Substitutions in a minibinder against a MerR family regulator

The target is a MerR family transcriptional regulator from a Hyphomicrobiaceae bacterium.

Target sequence: MADASADKNEVEVLEGARECTLEELCVACQVEADWVAELVEHGALEPVGGSRVEWRFRSLTFTSVAKAKRLQRDLGLNVPGIALALDLLEQIDALQIRLKTYENNVRIRRLPL

Starting binder: QRRSEERRRRRRRALSRIVDAIDRLAARAPAGIPELREAIRSVIRRFLSIIDPDDPAYEELRELLRAL

The predicted pose of the binder on its target:
């Protein structure tokens, strides 16, 4: 990925650069390790590895943590609620795409006849 | 007291954005595609499980669910 032409998140944390540990994620995102572990427990984050010491988080995890922090701040949710809300927001996005696809297909069929 | 009011306003704004997004989905979902409408109902029901029943967003979502 080009370093100067991409947005900041992709330039600095691209998958090809490196994975990060739990400690590194916590420092970078300004979050507590126990909170991150709770998110993993509820499926909101899916690191590779079987335990906290072994966990490796991909670059996209930073985006998920940022969303989780906003949900906690704005809605006052606990971690189970955050995990559910993240999943529901993804479903909303998927439904918007399905609707857009359907609308495009209907519009194409209505082209001048 | 001022901090508490600010947190409630922020909460109301965040919930209002979510309700608006769902309302737009519901308004666009064609009646002839029941599986799409049911998927929207499922999202509404699950959001209701995390919203305070006293929040205006709760009743707004319940009204959307009934209209679908």
């Amino acid at each position: 990925m080009a370093d100067a032409s991409a947005d900041k998140n992709e330039v600095e944390v691209l998958e090809g650069a490196r994975e990060c540990t739990l400690e590194e994620l916590c420092v970078a995102c300004q979050v507590e390790a126990d909170w991150v572990a709770e998110l993993v427990e509820h499926g909101a984050l899916e690191p590779v590895g079987g335990s906290r010491v072994e966990w490796r988080f991909r670059s996209l995890t930073f985006t998920s943590v940022a969303k989780a922090k906003r949900l906690q701040r704005d809605l006052g949710l606990n971690v189970p609620g955050i995990a559910l809300a993240l999943d529901l927001l993804e479903q909303i996005d998927a439904l918007q795409i399905r609707l857009k696809t359907y609308e495009n297909n209907v519009r194409i069929r209505r082209l001048p006849l | 007291q001022r901090r508490s009011e600010e947190r409630r306003r922020r909460r109301r704004r965040a919930l209002s954005r979510i309700v608006d997004a769902i309302d737009r989905l519901a308004a666009r979902a064609p009646a002839g595609i029941p599986e799409l409408r049911e998927a929207i109902r499922s999202v509404i029901r699950r959001f209701l499980s995390i919203i305070d029943p006293d929040d205006p967003a709760y009743e707004e979502l319940r009204e959307l669910l009934r209209a679908l």

All structures and effects on binding described here are computed, so they are plausible estimates rather than measurements.

The first variant carries p.Ala21Asp in binder helix 1, where alanine grazes target Ile92 and Gln96. It scores below the starting design, which remains the incumbent, the best design so far. Aspartate makes the same faint contacts, and probably pays for bringing an unpaired charge near a hydrophobic side chain.

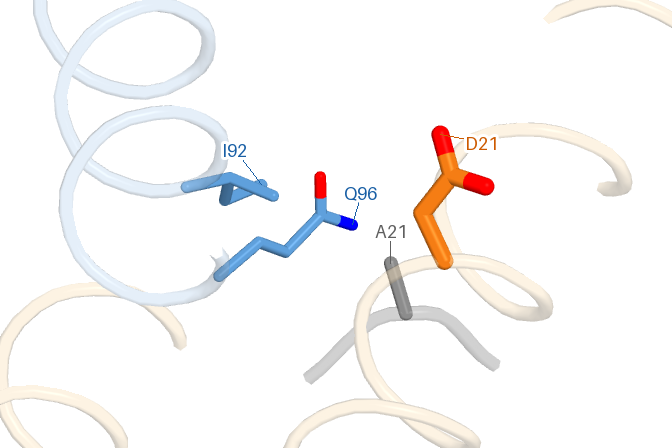
Binder p.Ala21Asp beside target Ile92 and Gln96, with the old side chain gray, the new one orange and target residues blue. The close-ups each come from a single predicted structure, whose polar contacts are dashed; only those that persist from model to model count as bonds in the text.

Next comes p.Ala14Arg + p.Val43Phe + p.Ile50Glu. Binder Ala14 brushes target Asp74 and Leu75, Val43 meets target Ile92, and Ile50 rests against target Leu77, Leu84 and Ala85. Predicted binding is greatly reduced. No reliable complex emerges, perhaps because phenylalanine crowds the interface or glutamate puts charge on a nonpolar patch.

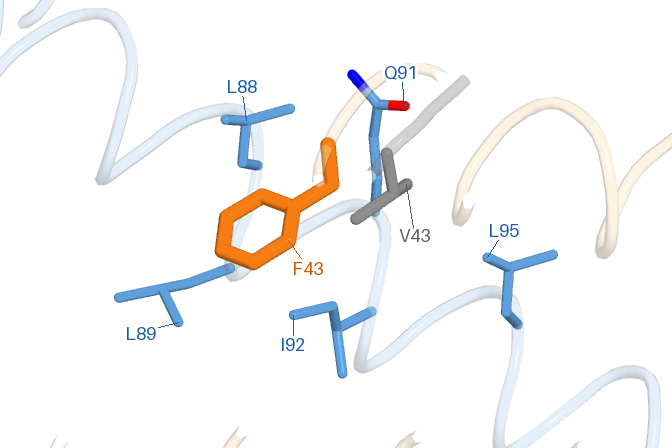
Binder p.Val43Phe overlaid on the incumbent's pose, near target Leu88, Leu89 and Ile92.

In p.Arg11Lys + p.Ala39Glu + p.Ser49Ala, the original residues touch target Leu75, Leu95 and, faintly, Leu84, respectively. Predicted binding is essentially unchanged, and the incumbent stays. Binder Lys11 lies against target Asp74 and Leu75, Ala49 has no lasting contact, and Glu39 keeps target Leu95 while forming a salt bridge with target Arg98. Exposed charge pairs often gain little, since water already solvates both partners.

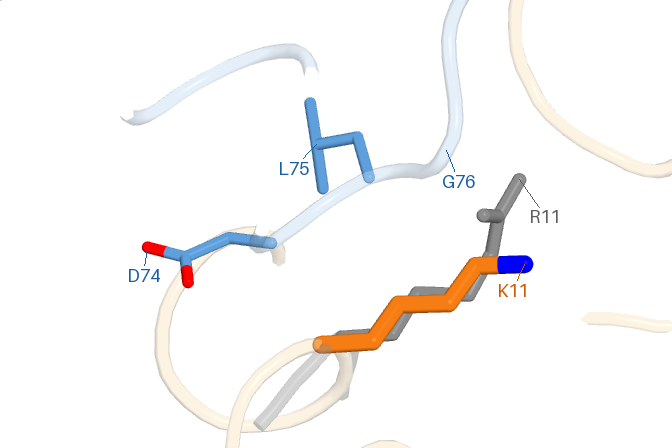
Binder p.Arg11Lys with target Asp74, Leu75 and Gly76.

The variant p.Leu15Asp + p.Ser49Pro + p.Ile50Lys alters the leucine against target Leu75, the serine near target Leu84, and the isoleucine on the target's Leu77 patch. It scores far below the incumbent and cannot be placed with confidence. Charges on hydrophobic surfaces could be responsible, as could a proline disrupting helix 2.

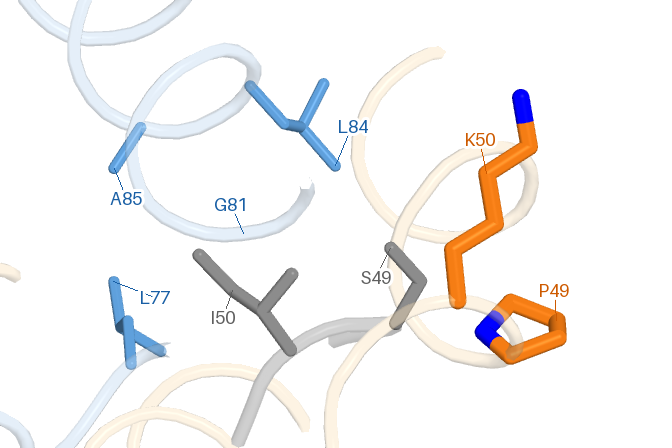
Binder p.Ser49Pro + p.Ile50Lys overlaid on the incumbent's pose, near target Leu77, Leu84 and Ala85.

The substitution p.Asp52Pro changes a loop residue with no persistent target contact. The predicted effect is about neutral, so it is not kept. Binder Val43 picks up target Gln91, but the proline stays off the interface, which probably explains the tolerance.

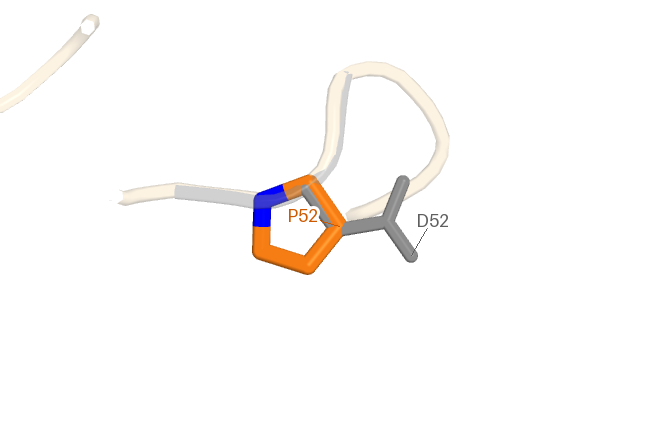
Binder p.Asp52Pro, with no target residue close enough to draw.

With p.Arg17Tyr + p.Ile18Thr + p.Ile40Arg, only glancing contacts are involved: binder Arg17 with target Asp74, Ile18 with target Leu75 and Leu89, and Ile40 with target Leu95. The modelled interaction gets much weaker, leaving no dependable pose. Those contacts hardly explain the loss; the isoleucines may instead support the binder's own core.

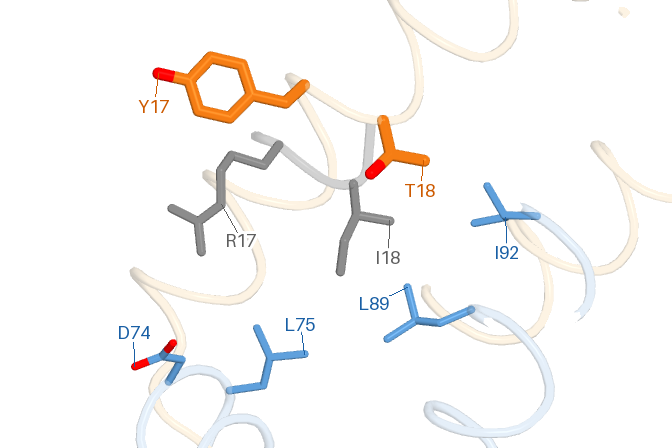
Binder p.Arg17Tyr + p.Ile18Thr overlaid on the incumbent's pose, near target Asp74, Leu75 and Leu89.

In helix 2, p.Leu36Glu replaces a leucine lying against target Leu99. It comes out roughly level in the prediction and is set aside. Glutamate retains that contact and pairs with target Arg98, possibly offsetting the loss of hydrophobic surface.

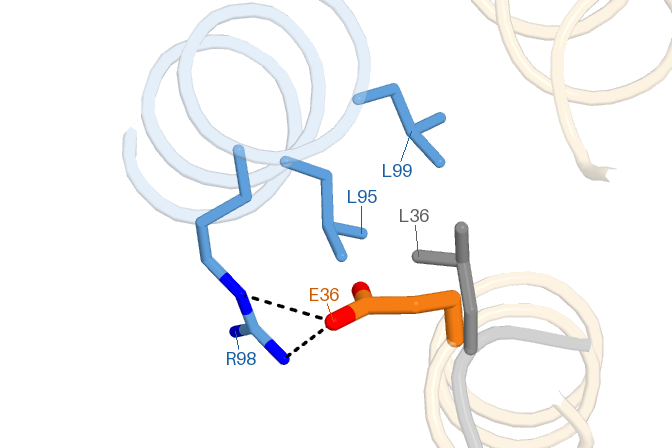
Binder p.Leu36Glu with target Leu95, Arg98 and Leu99.

Further along, p.Arg46Gln replaces an arginine that covers target Leu88 and forms a salt bridge with target Asp87. Predicted binding is improved, making this the new incumbent. Glutamine keeps the leucine contact without the bridge. Binder Ala14 gains target Asp74 and Val43 gains target Gln91, while Ile50 loses target Leu84. A smaller, neutral side chain may be easier to accommodate here, outweighing the lost charge pair.

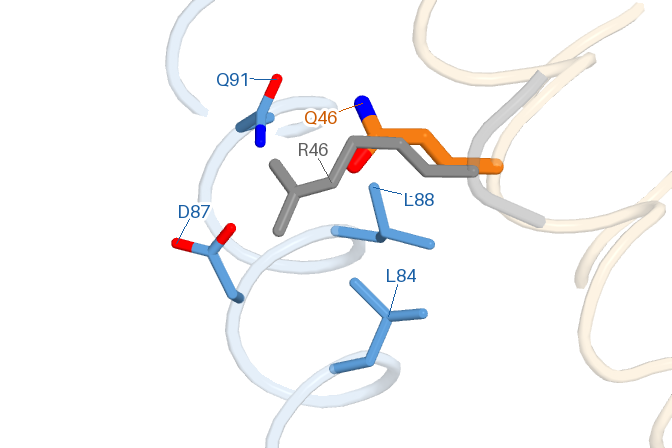
Binder p.Arg46Gln with target Leu84, Asp87, Leu88 and Gln91.

On this background, p.Ile40Arg is tested alone, replacing the isoleucine that skims target Leu95. The predicted effect is strongly negative, and the binder's placement becomes uncertain. This substitution could therefore account for the earlier loss in combination, though that does not clear its companions. A charge forced between the binder's helices is a plausible cause.

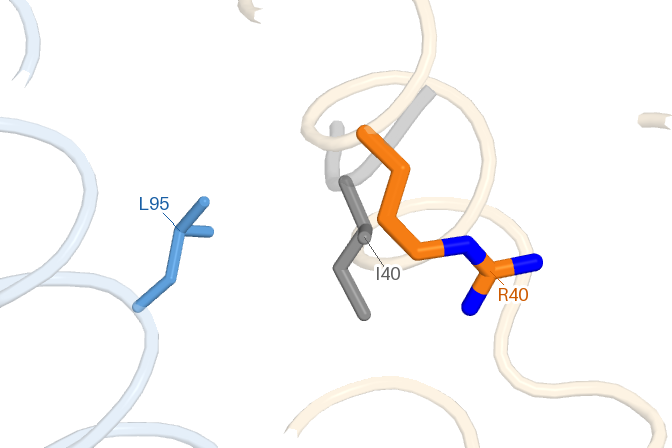
Binder p.Ile40Arg with target Leu95.

The next combination is p.Arg10Ala + p.Leu15Ala + p.Ala29Ile. Binder Arg10 bridges to target Asp74 while touching the like-charged target Arg73, Leu15 meets target Leu75, and Ala29 grazes target Leu99. The variant comes out far behind in the prediction, without a trustworthy pose. Trimming the helix 1 side chains may release that end of the interface, although added bulk in the loop could also contribute.

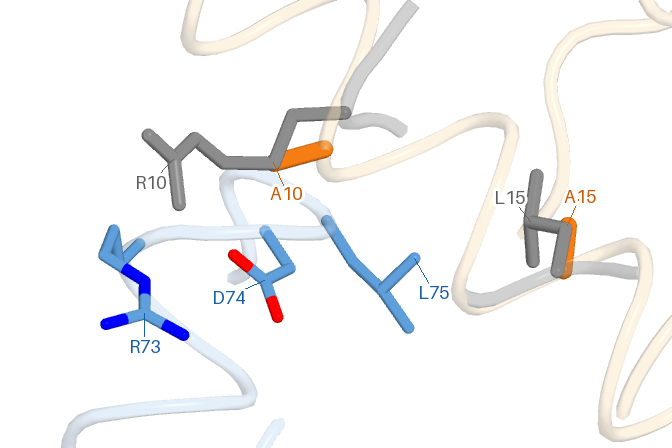
Binder p.Arg10Ala + p.Leu15Ala overlaid on the incumbent's pose, near target Arg73, Asp74 and Leu75.

With p.Phe47Ser, an aromatic ring against target Leu88 and Leu89 becomes a small polar group. Predicted binding is sharply reduced. Serine scarcely reaches target Leu88, and binder Ala14 loses target Asp74. Binder Gln46 gains a hydrogen bond to target Gln91 and Ile50 regains target Leu84, but these apparently cannot replace the hydrophobic surface the ring buries.

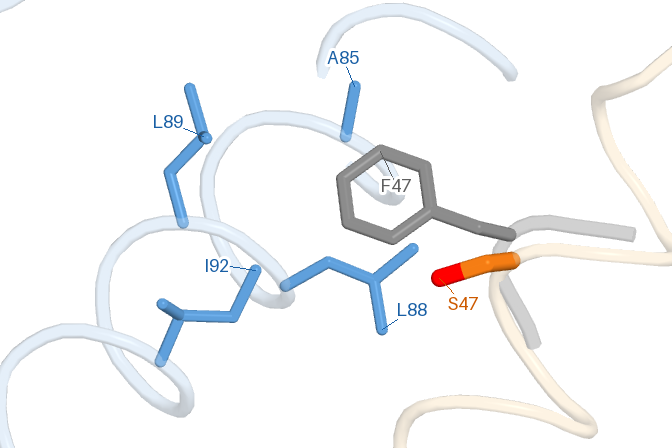
Binder p.Phe47Ser with target Ala85, Leu88, Leu89 and Ile92.

In p.Ile33Leu + p.Ala39Gln + p.Ser49Thr, the outgoing residues touch target Tyr102, Leu95 and, lightly, Leu84, respectively. The modelled interaction gets stronger, and all three substitutions enter the incumbent. Those contacts persist, and binder Gln39 adds a hydrogen bond to target Arg98. That bond may help, but its contribution is not isolated.

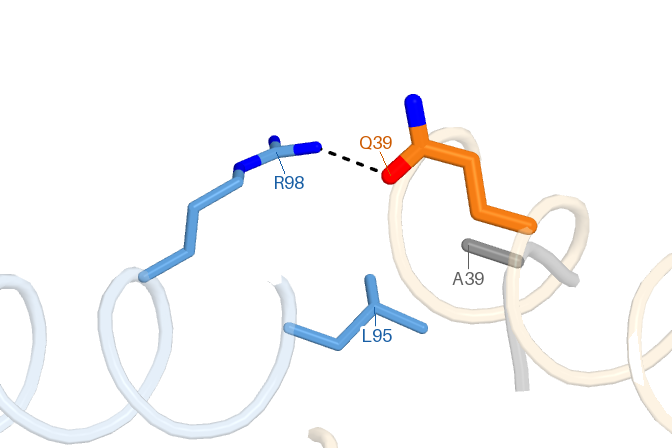
Binder p.Ala39Gln with target Leu95 and Arg98.

The reversion p.Leu33Ile changes the loop residue resting on target Tyr102. It scores about level with the incumbent, so leucine stays. Isoleucine makes the same contact, suggesting that the preceding gain comes from binder position 39, position 49 or both.

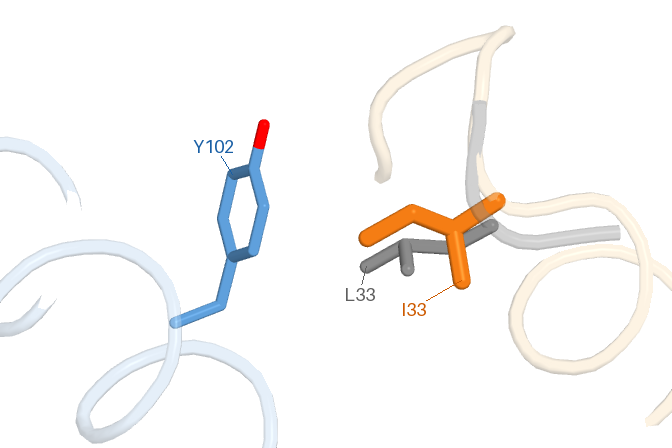
Binder p.Leu33Ile with target Tyr102.

At the end of helix 1, p.Arg28Pro replaces an arginine that lies along target Leu99 and pairs with target Glu103. The variant scores far below the incumbent. Proline holds no lasting contact, the binder shifts, and its Pro30 leaves target Tyr102. Lost side-chain interactions and a distorted helix may both matter, since proline lacks a backbone hydrogen-bond donor.

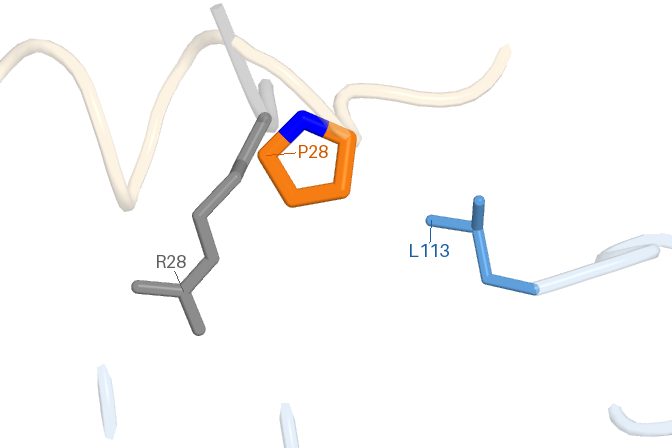
Binder p.Arg28Pro near target Leu113, with the old binder overlaid on the new pose.

The substitution p.Ile22Met changes a helix 1 contact with target Ile92. Predicted binding is practically unchanged, and isoleucine is retained. Methionine covers the same residue while binder Ile40 settles against target Leu95, so another hydrophobic shape seems acceptable here.

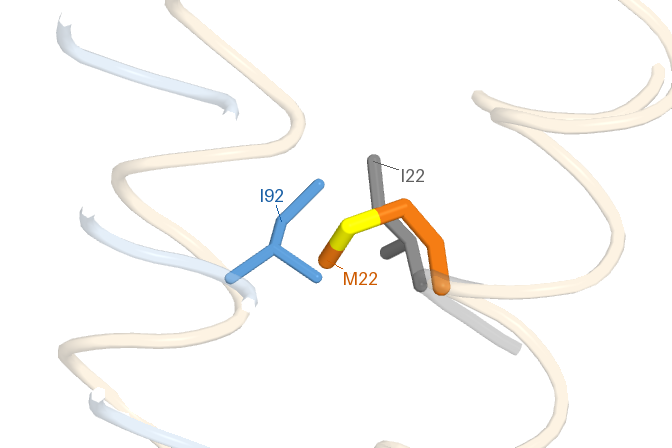
Binder p.Ile22Met with target Ile92.

Next is p.Ile18Met + p.Ile22Glu + p.Leu25Ala. Binder Ile18 brushes target Leu75 and Leu89, Ile22 meets target Ile92, and Leu25 spans target Ile92, Leu95, Gln96 and Leu99. The modelled interaction gets far weaker, with no convincing placement. Charge at position 22 and lost bulk at position 25 are likely causes, though neither is tested alone.

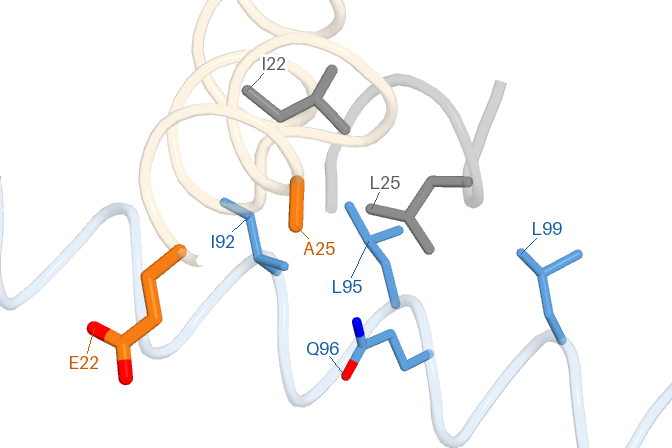
Binder p.Ile22Glu + p.Leu25Ala overlaid on the incumbent's pose, near target Ile92, Leu95, Gln96 and Leu99.

In p.Leu36Glu + p.Gln39Glu + p.Glu63Arg, binder Leu36 starts against target Leu95, Arg98 and Leu99, Gln39 touches the first two, and Glu63 in helix 3 has no regular target partner. The predicted effect is about neutral, and the incumbent stands. Both new glutamates preserve the packing and form salt bridges with target Arg98. Binder Ala29 gains target Leu99, Pro30 loses target Tyr102, and Arg63 stays unengaged. Two acids sharing one arginine may only just repay the cost of shedding water.

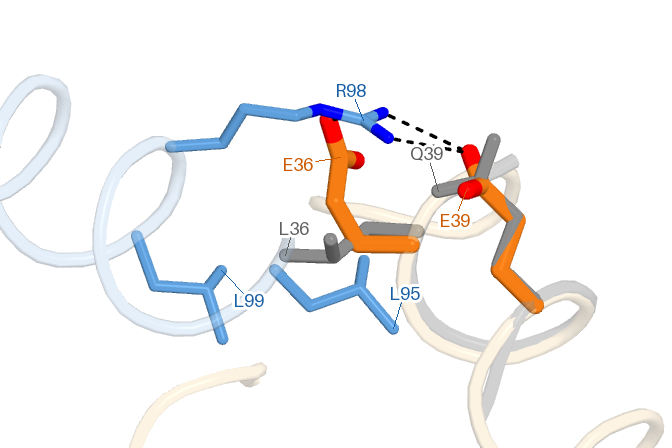
Binder p.Leu36Glu + p.Gln39Glu with target Leu95, Arg98 and Leu99.

The substitution p.Ile50Ala shortens the side chain against target Leu77 and Ala85. Predicted binding is greatly reduced, and no reliable pose remains. Because alanine adds no charge and suits helices, hydrophobic bulk appears to be the requirement, consistent with the losses in combinations placing glutamate or lysine here.

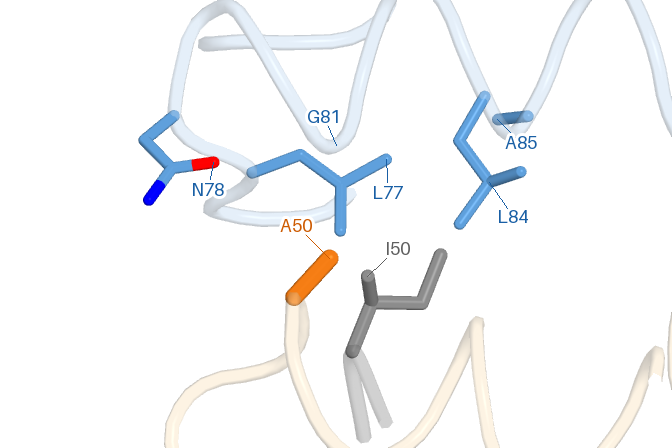
Binder p.Ile50Ala overlaid on the incumbent's pose, near target Leu77, Gly81, Leu84 and Ala85.

The best design overall carries p.Ile33Leu + p.Ala39Gln + p.Arg46Gln + p.Ser49Thr. It comes out ahead of the start in the prediction, with a confidently modelled interface.

Final binder: QRRSEERRRRRRRALSRIVDAIDRLAARAPAGLPELREQIRSVIRQFLTIIDPDDPAYEELRELLRAL

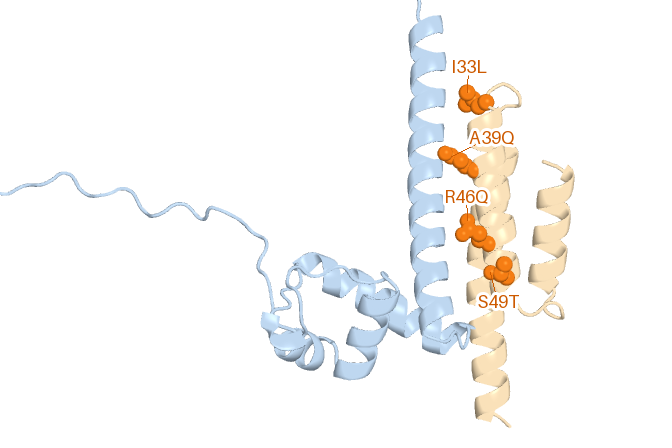
The final complex, with the target pale blue, the binder pale orange and side chains that differ from the start as orange spheres.

The predictions favor a binder whose first two helices cover the target's hydrophobic surface from Leu75 to Leu99. The clearest needs are large nonpolar side chains at binder position 47, against target Leu88, Leu89 and Ile92, and position 50, against target Leu77 and Ala85. Binder Ile40 should stay nonpolar despite its slight contact. Binder Leu15, Ile22, Leu25 and Val43 extend the hydrophobic face, although evidence for their importance comes from combined substitutions.

Around that face, the predictions favor binder Arg28 beside target Glu103 and glutamine over arginine at position 46. Binder Arg10 near target Asp74 and Gln39 near target Arg98 are reasonable to retain, with less certain individual value. Position 33 accepts leucine or isoleucine, position 22 accepts methionine, and positions 36 and 39 tolerate glutamate without a clear gain from the salt bridges. Avoid shrinking the main hydrophobic side chains, replacing them with charges, or putting proline in the contacting helices.